Target, a cytochrome b5 heme-binding domain-containing protein from Deuterostomia (possibly a single domain of it): QKVSQAWWWAPVVPATWEAEENLLTYTGREDQPIYLAVKGVVFDVTSGKEFYGRGAPYNALTGKDSTRGVAKMSLDPADLTHDTTGLTAKELEALEDIFTKVYKAKYPIVGYTARRILNEDGSPNLDFKPEDQPHFDIKDEF

Starting nanobody: QVQLQESGGGLVQAGGSLRLSCAASGNISNIFSIGWYRQAPGKEREFVAAIFRNGSIQYADSVKGRFTISRDNAKNTVYLQMNSLKPEDTAVYYCASFPPEYWGQGTQVTVSS

The site on the target combines helical residues (K49 to Y52, L61, I98, V102, Y103, K106) with loop residues (G55 to Y58, M73, L75, Y107). It is largely aromatic and hydrophobic, with charges at its edges. The nanobody meets it with its framework and all three CDR loops. Both chains are numbered sequentially, without an antibody numbering scheme, and every substitution is in the binder. All structures here are computed, so each effect on binding is a prediction rather than a measurement.

## Positions 30, 32 and 52

What does N30H/F32T/F52W do to the starting design? Predicted affinity decreases sharply, and the variant cannot be placed reliably on the target. In the starting design, binder N30 only grazes target M73, but binder F32 and F52 together cover target P57, Y58, M73, S74 and L75. Shrinking one ring while enlarging the other may spoil that fit, though no single substitution can be blamed.

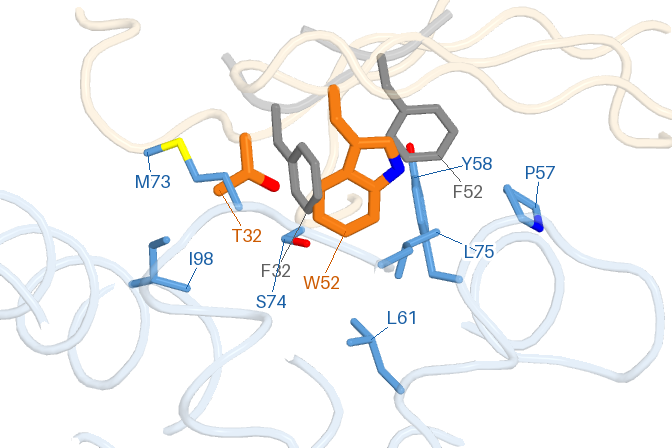
F52W and F32T near target Y58, M73 and L75, with old side chains gray, new ones orange and target residues blue. These views use one predicted model apiece and draw its polar contacts as dashes; the description keeps to bonds found in a majority of the models.

## Positions 30, 32 and 53

How does N30G/F32Y/R53H fare? It scores about level with the starting design, which is retained. Binder G30 stays marginal. Y32 keeps a ring against target Y58 and M73 and hydrogen-bonds to the backbone of M73 and S74, while binder H53 also bonds to the M73 backbone. Such bonds may only repay the cost of displacing water.

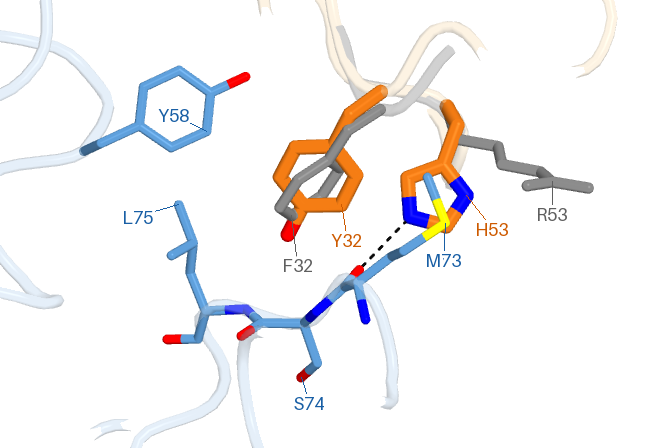
F32Y and R53H beside target Y58, M73, S74 and L75.

## Positions 58 and 98

What follows from Q58M/F98Y? Predicted affinity increases, and this variant becomes the best design so far. Binder M58 still rests on target P57 but loses glutamine's hydrogen bond to its backbone. In CDR3, Y98 keeps the ring contacts with target F51, Y52 and Y58, gives up V102, and adds hydrogen bonds to target Y52 and Y107. A hydroxyl plausibly suits this tyrosine-rich patch, although neither substitution is tested alone.

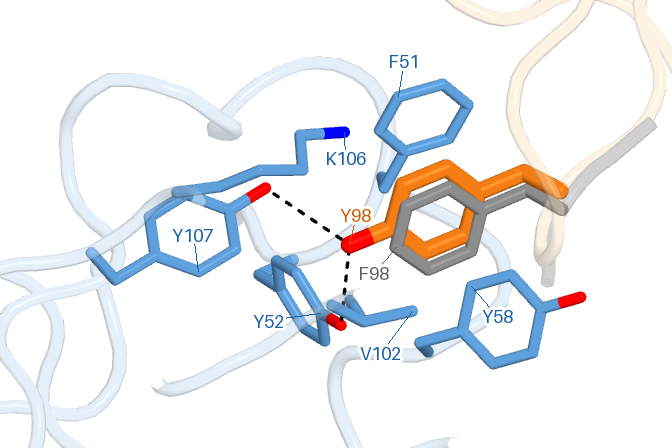
F98Y among target F51, Y52, Y58, V102, K106 and Y107.

## Position 100

Does P100S matter? Predicted affinity is essentially unchanged, so the variant is set aside. Binder P100 has no lasting contact, and serine merely brushes target V102. Other contacts trade off: binder A96 gains target F51, for example, while binder Y98 loses it.

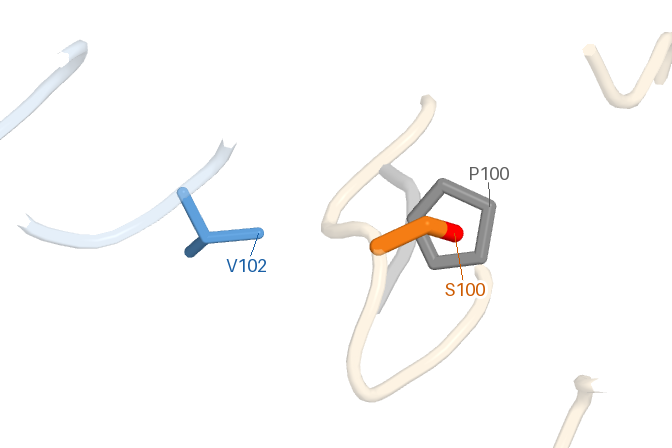
P100S beside target V102.

## Positions 32 and 52

What happens with F32N/F52N? The pair is predicted to diminish binding greatly. Where binder F32 reaches target Y58, M73, S74 and L75, asparagine touches only M73. At binder position 52, the contacts with target P57, Y58 and L75 disappear. Small polar amides probably leave this hydrophobic surface poorly covered.

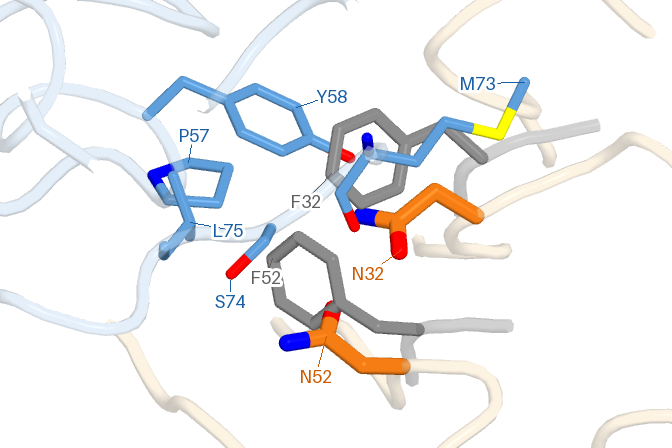
F32N and F52N facing target P57, Y58, M73, S74 and L75.

## Position 52

And F52D on its own? It scores below the best design so far. Aspartate holds none of the ring's contacts with target P57, Y58 and L75, and binder Y98 loses its hydrogen bonds to target Y58 and Y107 while gaining one to Y103. A short, charged side chain appears ill suited to this nonpolar spot.

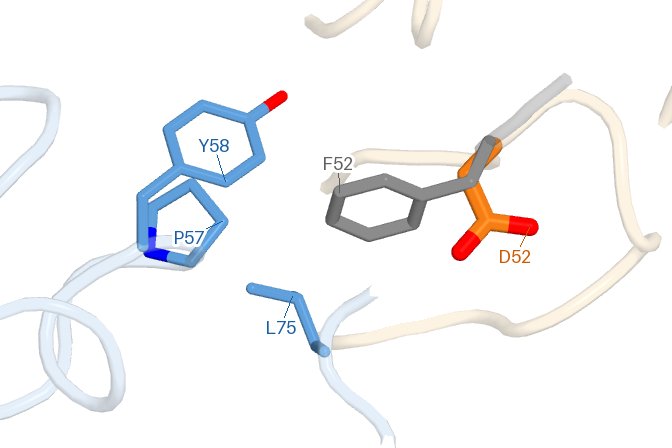
F52D opposite target P57, Y58 and L75.

## Positions 58, 100 and 101

What is the effect of M58Q/P100S/E101Q? It is predicted to boost binding, and all three substitutions are carried forward. Binder position 58 returns to glutamine, still against target P57, and S100 lightly touches target V102 and K106. Binder E101 had a salt bridge to target K106 but sat near the like charge of target E50. Neutral Q101 gives up both, nestles against target F51, V102, K106 and Y107, and hydrogen-bonds to target Y52 and Y107. Since P100S alone made little difference, E101Q is a likely contributor, though it is not isolated.

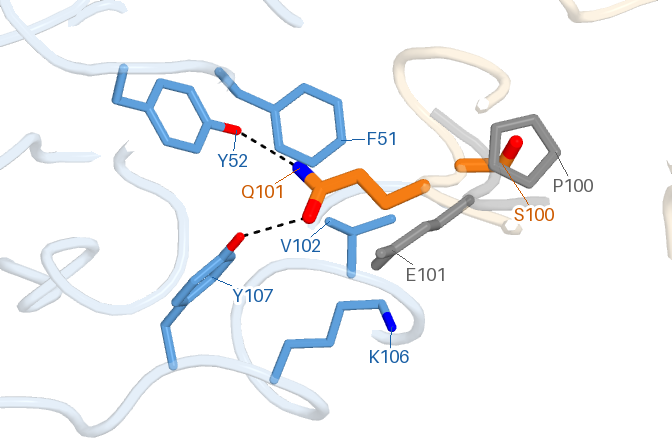
E101Q and P100S near target F51, Y52, V102, K106 and Y107.

## Positions 30, 99 and 101

Where does N30V/P99Y/Q101V land? Below the best design so far, with lower predicted affinity. The binder shifts on the target, and V30 remains peripheral. Binder P99 lies against target M73 and I98, whereas tyrosine meets target Y58 and I98. Binder V101 touches only target K101, abandoning glutamine's contacts and hydrogen bonds. Either that loss or the bulkier residue at 99 could be responsible.

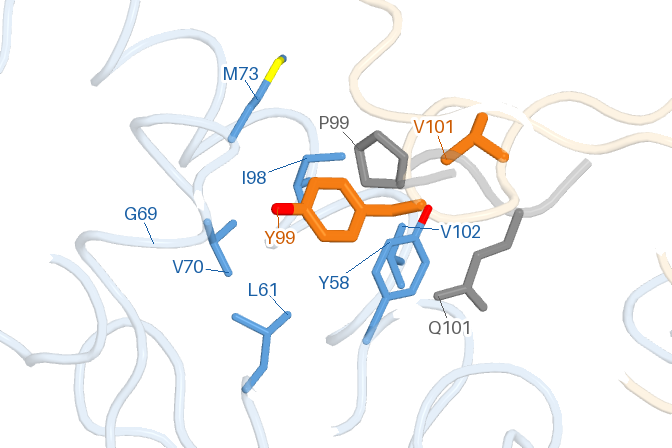
P99Y and Q101V with target Y58, M73, I98 and V102.

## Position 53

Does R53K make a difference? Predicted affinity holds steady, and arginine stays. In the best design so far, binder R53 only skims target M73, and lysine makes no persistent contact, so there seems to be little to lose.

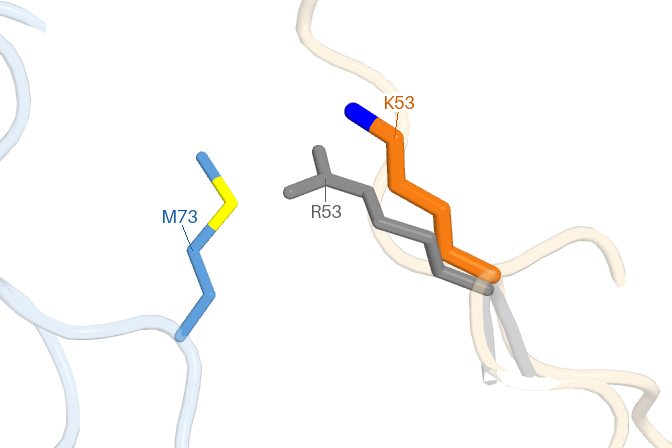
R53K near target M73.

## Positions 52, 98 and 99

How does the model respond to F52Y/Y98D/P99S? Predicted affinity falls steeply, and no dependable binding arrangement emerges. The variant alters binder F52, which covers target Y58 and L75, and P99, which meets target M73 and I98. It also strips the ring from binder Y98, now hydrogen-bonded to target Y52 and Y103. A charge among the target's aromatics is a plausible cost, but the effects cannot be separated.

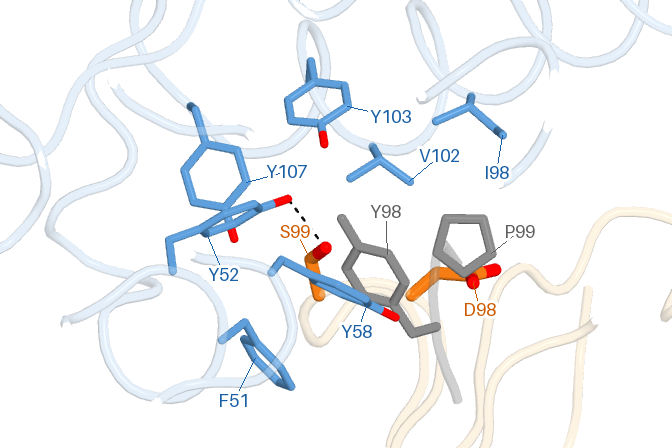
Y98D and P99S with target F51, Y52, Y58, I98 and Y103.

## Positions 53, 98 and 101

What about R53S/Y98M/Q101Y? It scores far below the best design so far, and its position on the target is uncertain. Binder R53 contributes little contact, so suspicion falls on Y98 and Q101, both of which hydrogen-bond to target Y52. Methionine lacks the ring and hydroxyl, and tyrosine may be too bulky for glutamine's place.

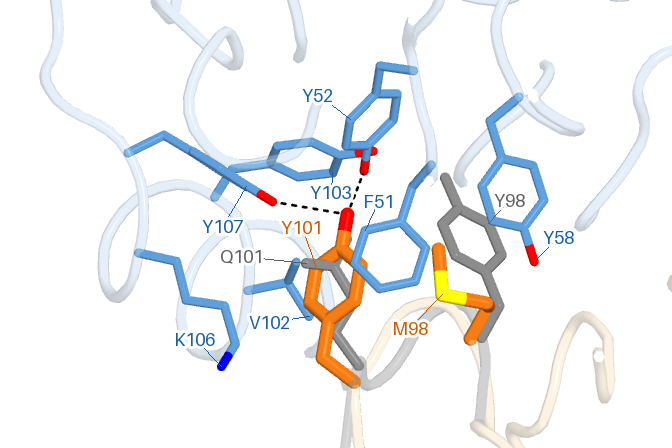
Q101Y and Y98M with target F51, Y52, Y58, K106 and Y107.

## Position 101

What does Q101L do alone? It is predicted to diminish binding markedly. Leucine still touches target F51 and K106 but loses V102 and the hydrogen bonds to target Y52 and Y107. Binder F47, A96 and W103 also shed contacts. Because leucine is similar in size to glutamine, the amide's hydrogen bonding is probably what this position needs.

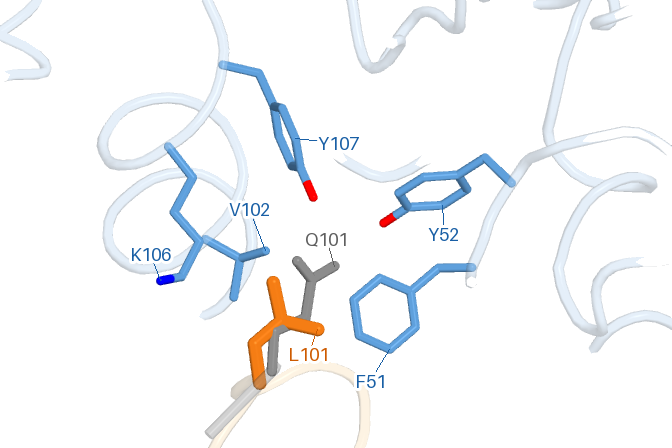
Q101L among target F51, Y52, V102, K106 and Y107.

## Position 53 again

How does R53V compare? It scores about the same as the best design so far and is not adopted. Valine loses arginine's faint contact with target M73, suggesting that neither length nor positive charge matters much here.

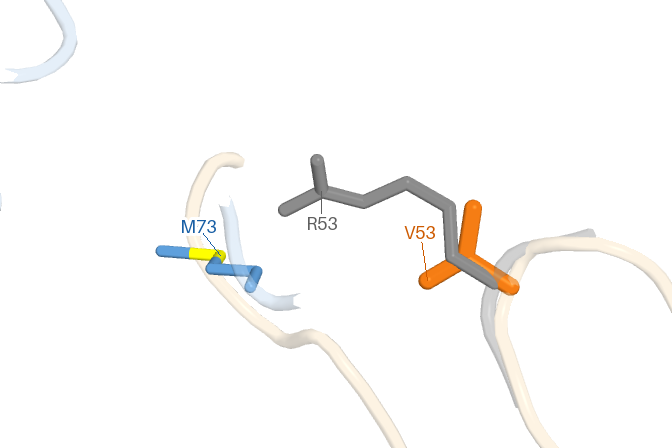
R53V near target M73.

## Position 33

What comes of S33A? Predicted affinity decreases substantially. Alanine still touches target Y58 but cannot make serine's hydrogen bond to it. Framework contacts change too: binder Y37, E44 and F47 lose their packing against target F51, K49 and A56, respectively, although Y37 gains a bond to the target E50 backbone. The small hydroxyl may help seat the whole nanobody.

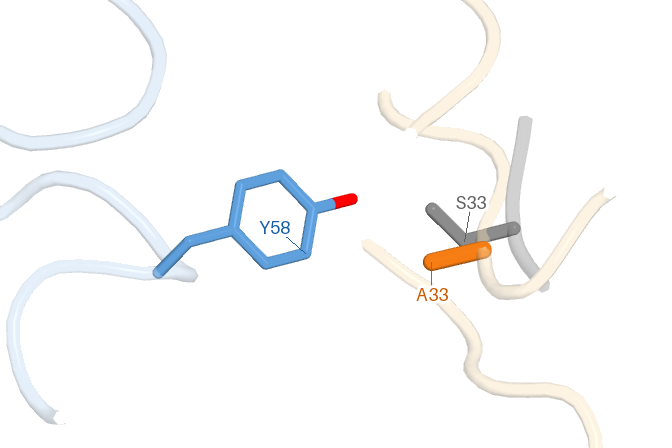
S33A beside target Y58.

## Positions 33 and 101

How does S33Y/Q101K perform? The variant scores far below the best design so far, with no trustworthy model of the complex. Tyrosine has a hydroxyl but carries it much farther out than binder S33, probably too far to bond with target Y58 in the same way. Lysine at binder position 101 would replace the amide with a positive charge near target K106. Either could be disruptive.

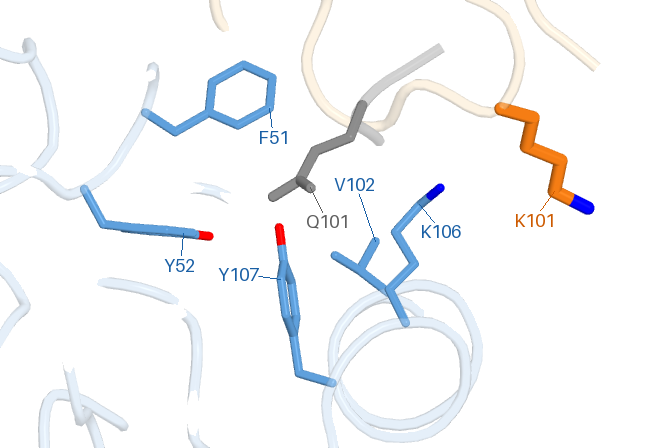
Q101K, with the variant laid onto the earlier design's pose, near target F51, Y52, V102, K106 and Y107.

## Position 32

What does F32L change? Predicted affinity increases, making this the best design so far. Binder F32 touches target Y58, M73 and L75, while leucine keeps only M73, so the contacts do not explain the gain. A smaller hydrophobic side chain may simply fit more comfortably.

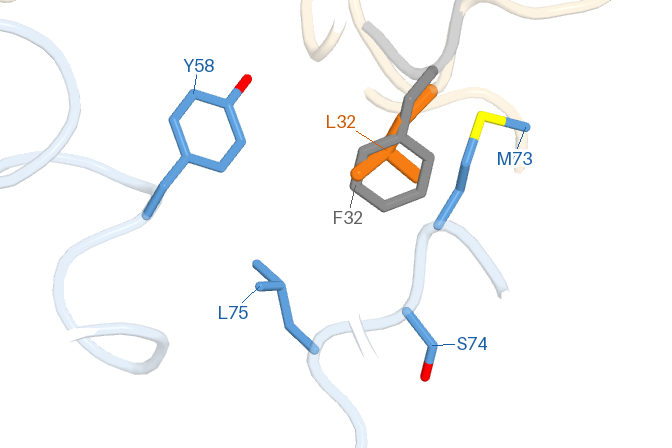
F32L with target Y58, M73, S74 and L75.

## Positions 32, 33 and 52

What results from L32E/S33I/F52W? A large drop in predicted affinity, with no convincing placement of the binder. Glutamate puts a charge where binder L32 meets target M73, isoleucine cannot hydrogen-bond to target Y58 as binder S33 does, and tryptophan enlarges the ring facing target Y58 and L75. Given S33A, the missing hydroxyl may be enough to account for it.

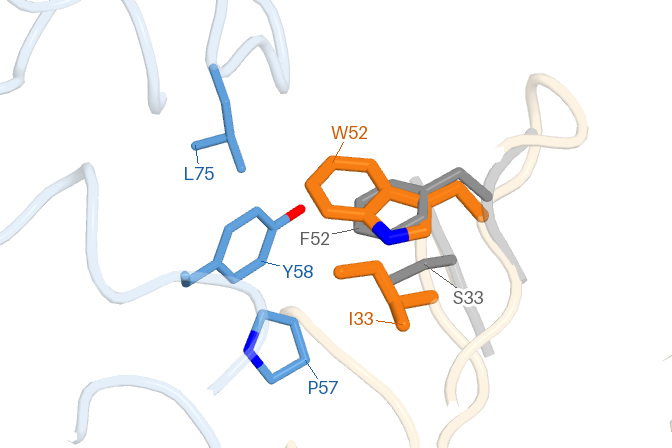
F52W and S33I near target P57, Y58 and L75.

## Positions 98 and 99

How does Y98E/P99M turn out? It is predicted to diminish binding severely. Binder E98 touches target F51, P57 and Y58 but loses tyrosine's hydrogen bonds to target Y52 and Y103. Binder M99 keeps proline's contacts with target M73 and I98 and adds Y58. That extra reach evidently does not compensate, perhaps because a charge now sits among aromatic rings or because CDR3 loses proline's rigidity.

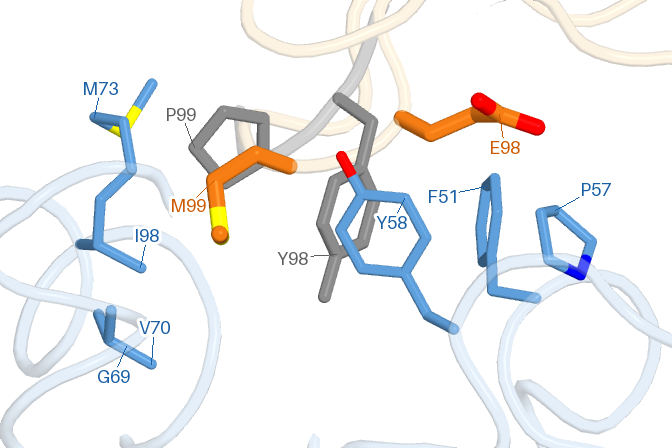
Y98E and P99M with target F51, P57, Y58, M73 and I98.

## What this target wants

The best design overall carries F32L/F98Y/P100S/E101Q. It scores far above the starting design, and its interface is modeled with confidence.

Final sequence: QVQLQESGGGLVQAGGSLRLSCAASGNISNILSIGWYRQAPGKEREFVAAIFRNGSIQYADSVKGRFTISRDNAKNTVYLQMNSLKPEDTAVYYCASYPSQYWGQGTQVTVSS

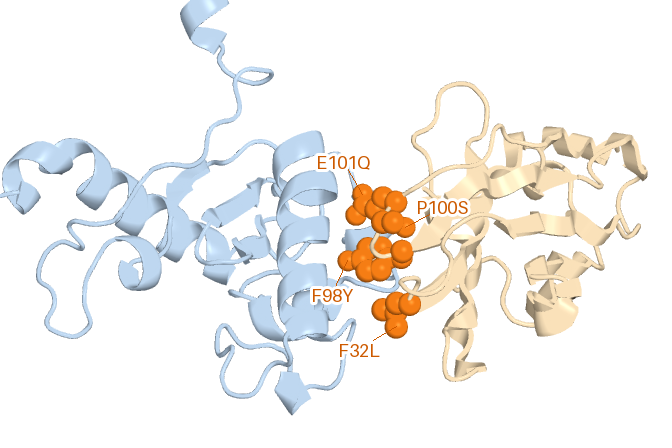
The final complex, with the target pale blue, the binder pale orange and side chains that differ from the start as orange spheres.

The predictions favor hydrophobic coverage combined with well-placed, neutral hydrogen-bonding groups. In the binder, that means serine at 33 for target Y58, tyrosine at 98 among the target's aromatics, and glutamine at 101 for target Y52 and Y107. They also favor phenylalanine at 52 against target Y58 and L75, and leucine at 32 against target M73. Proline at 99 is worth keeping, although it is never changed alone.

The framework supplies the rest and is never varied: binder Y37 and W103 meet target E50 and F51, binder F47 covers target A56 and P57, and binder E44 and R45 form salt bridges with target K49 and E50, respectively. Binder positions 30, 53 and 100 appear more tolerant.

The predictions argue against removing the hydrogen-bonding groups at binder positions 33 and 101, putting small polar residues at 52, or placing acidic residues at 98. Extra contacts alone are no guarantee of higher predicted affinity.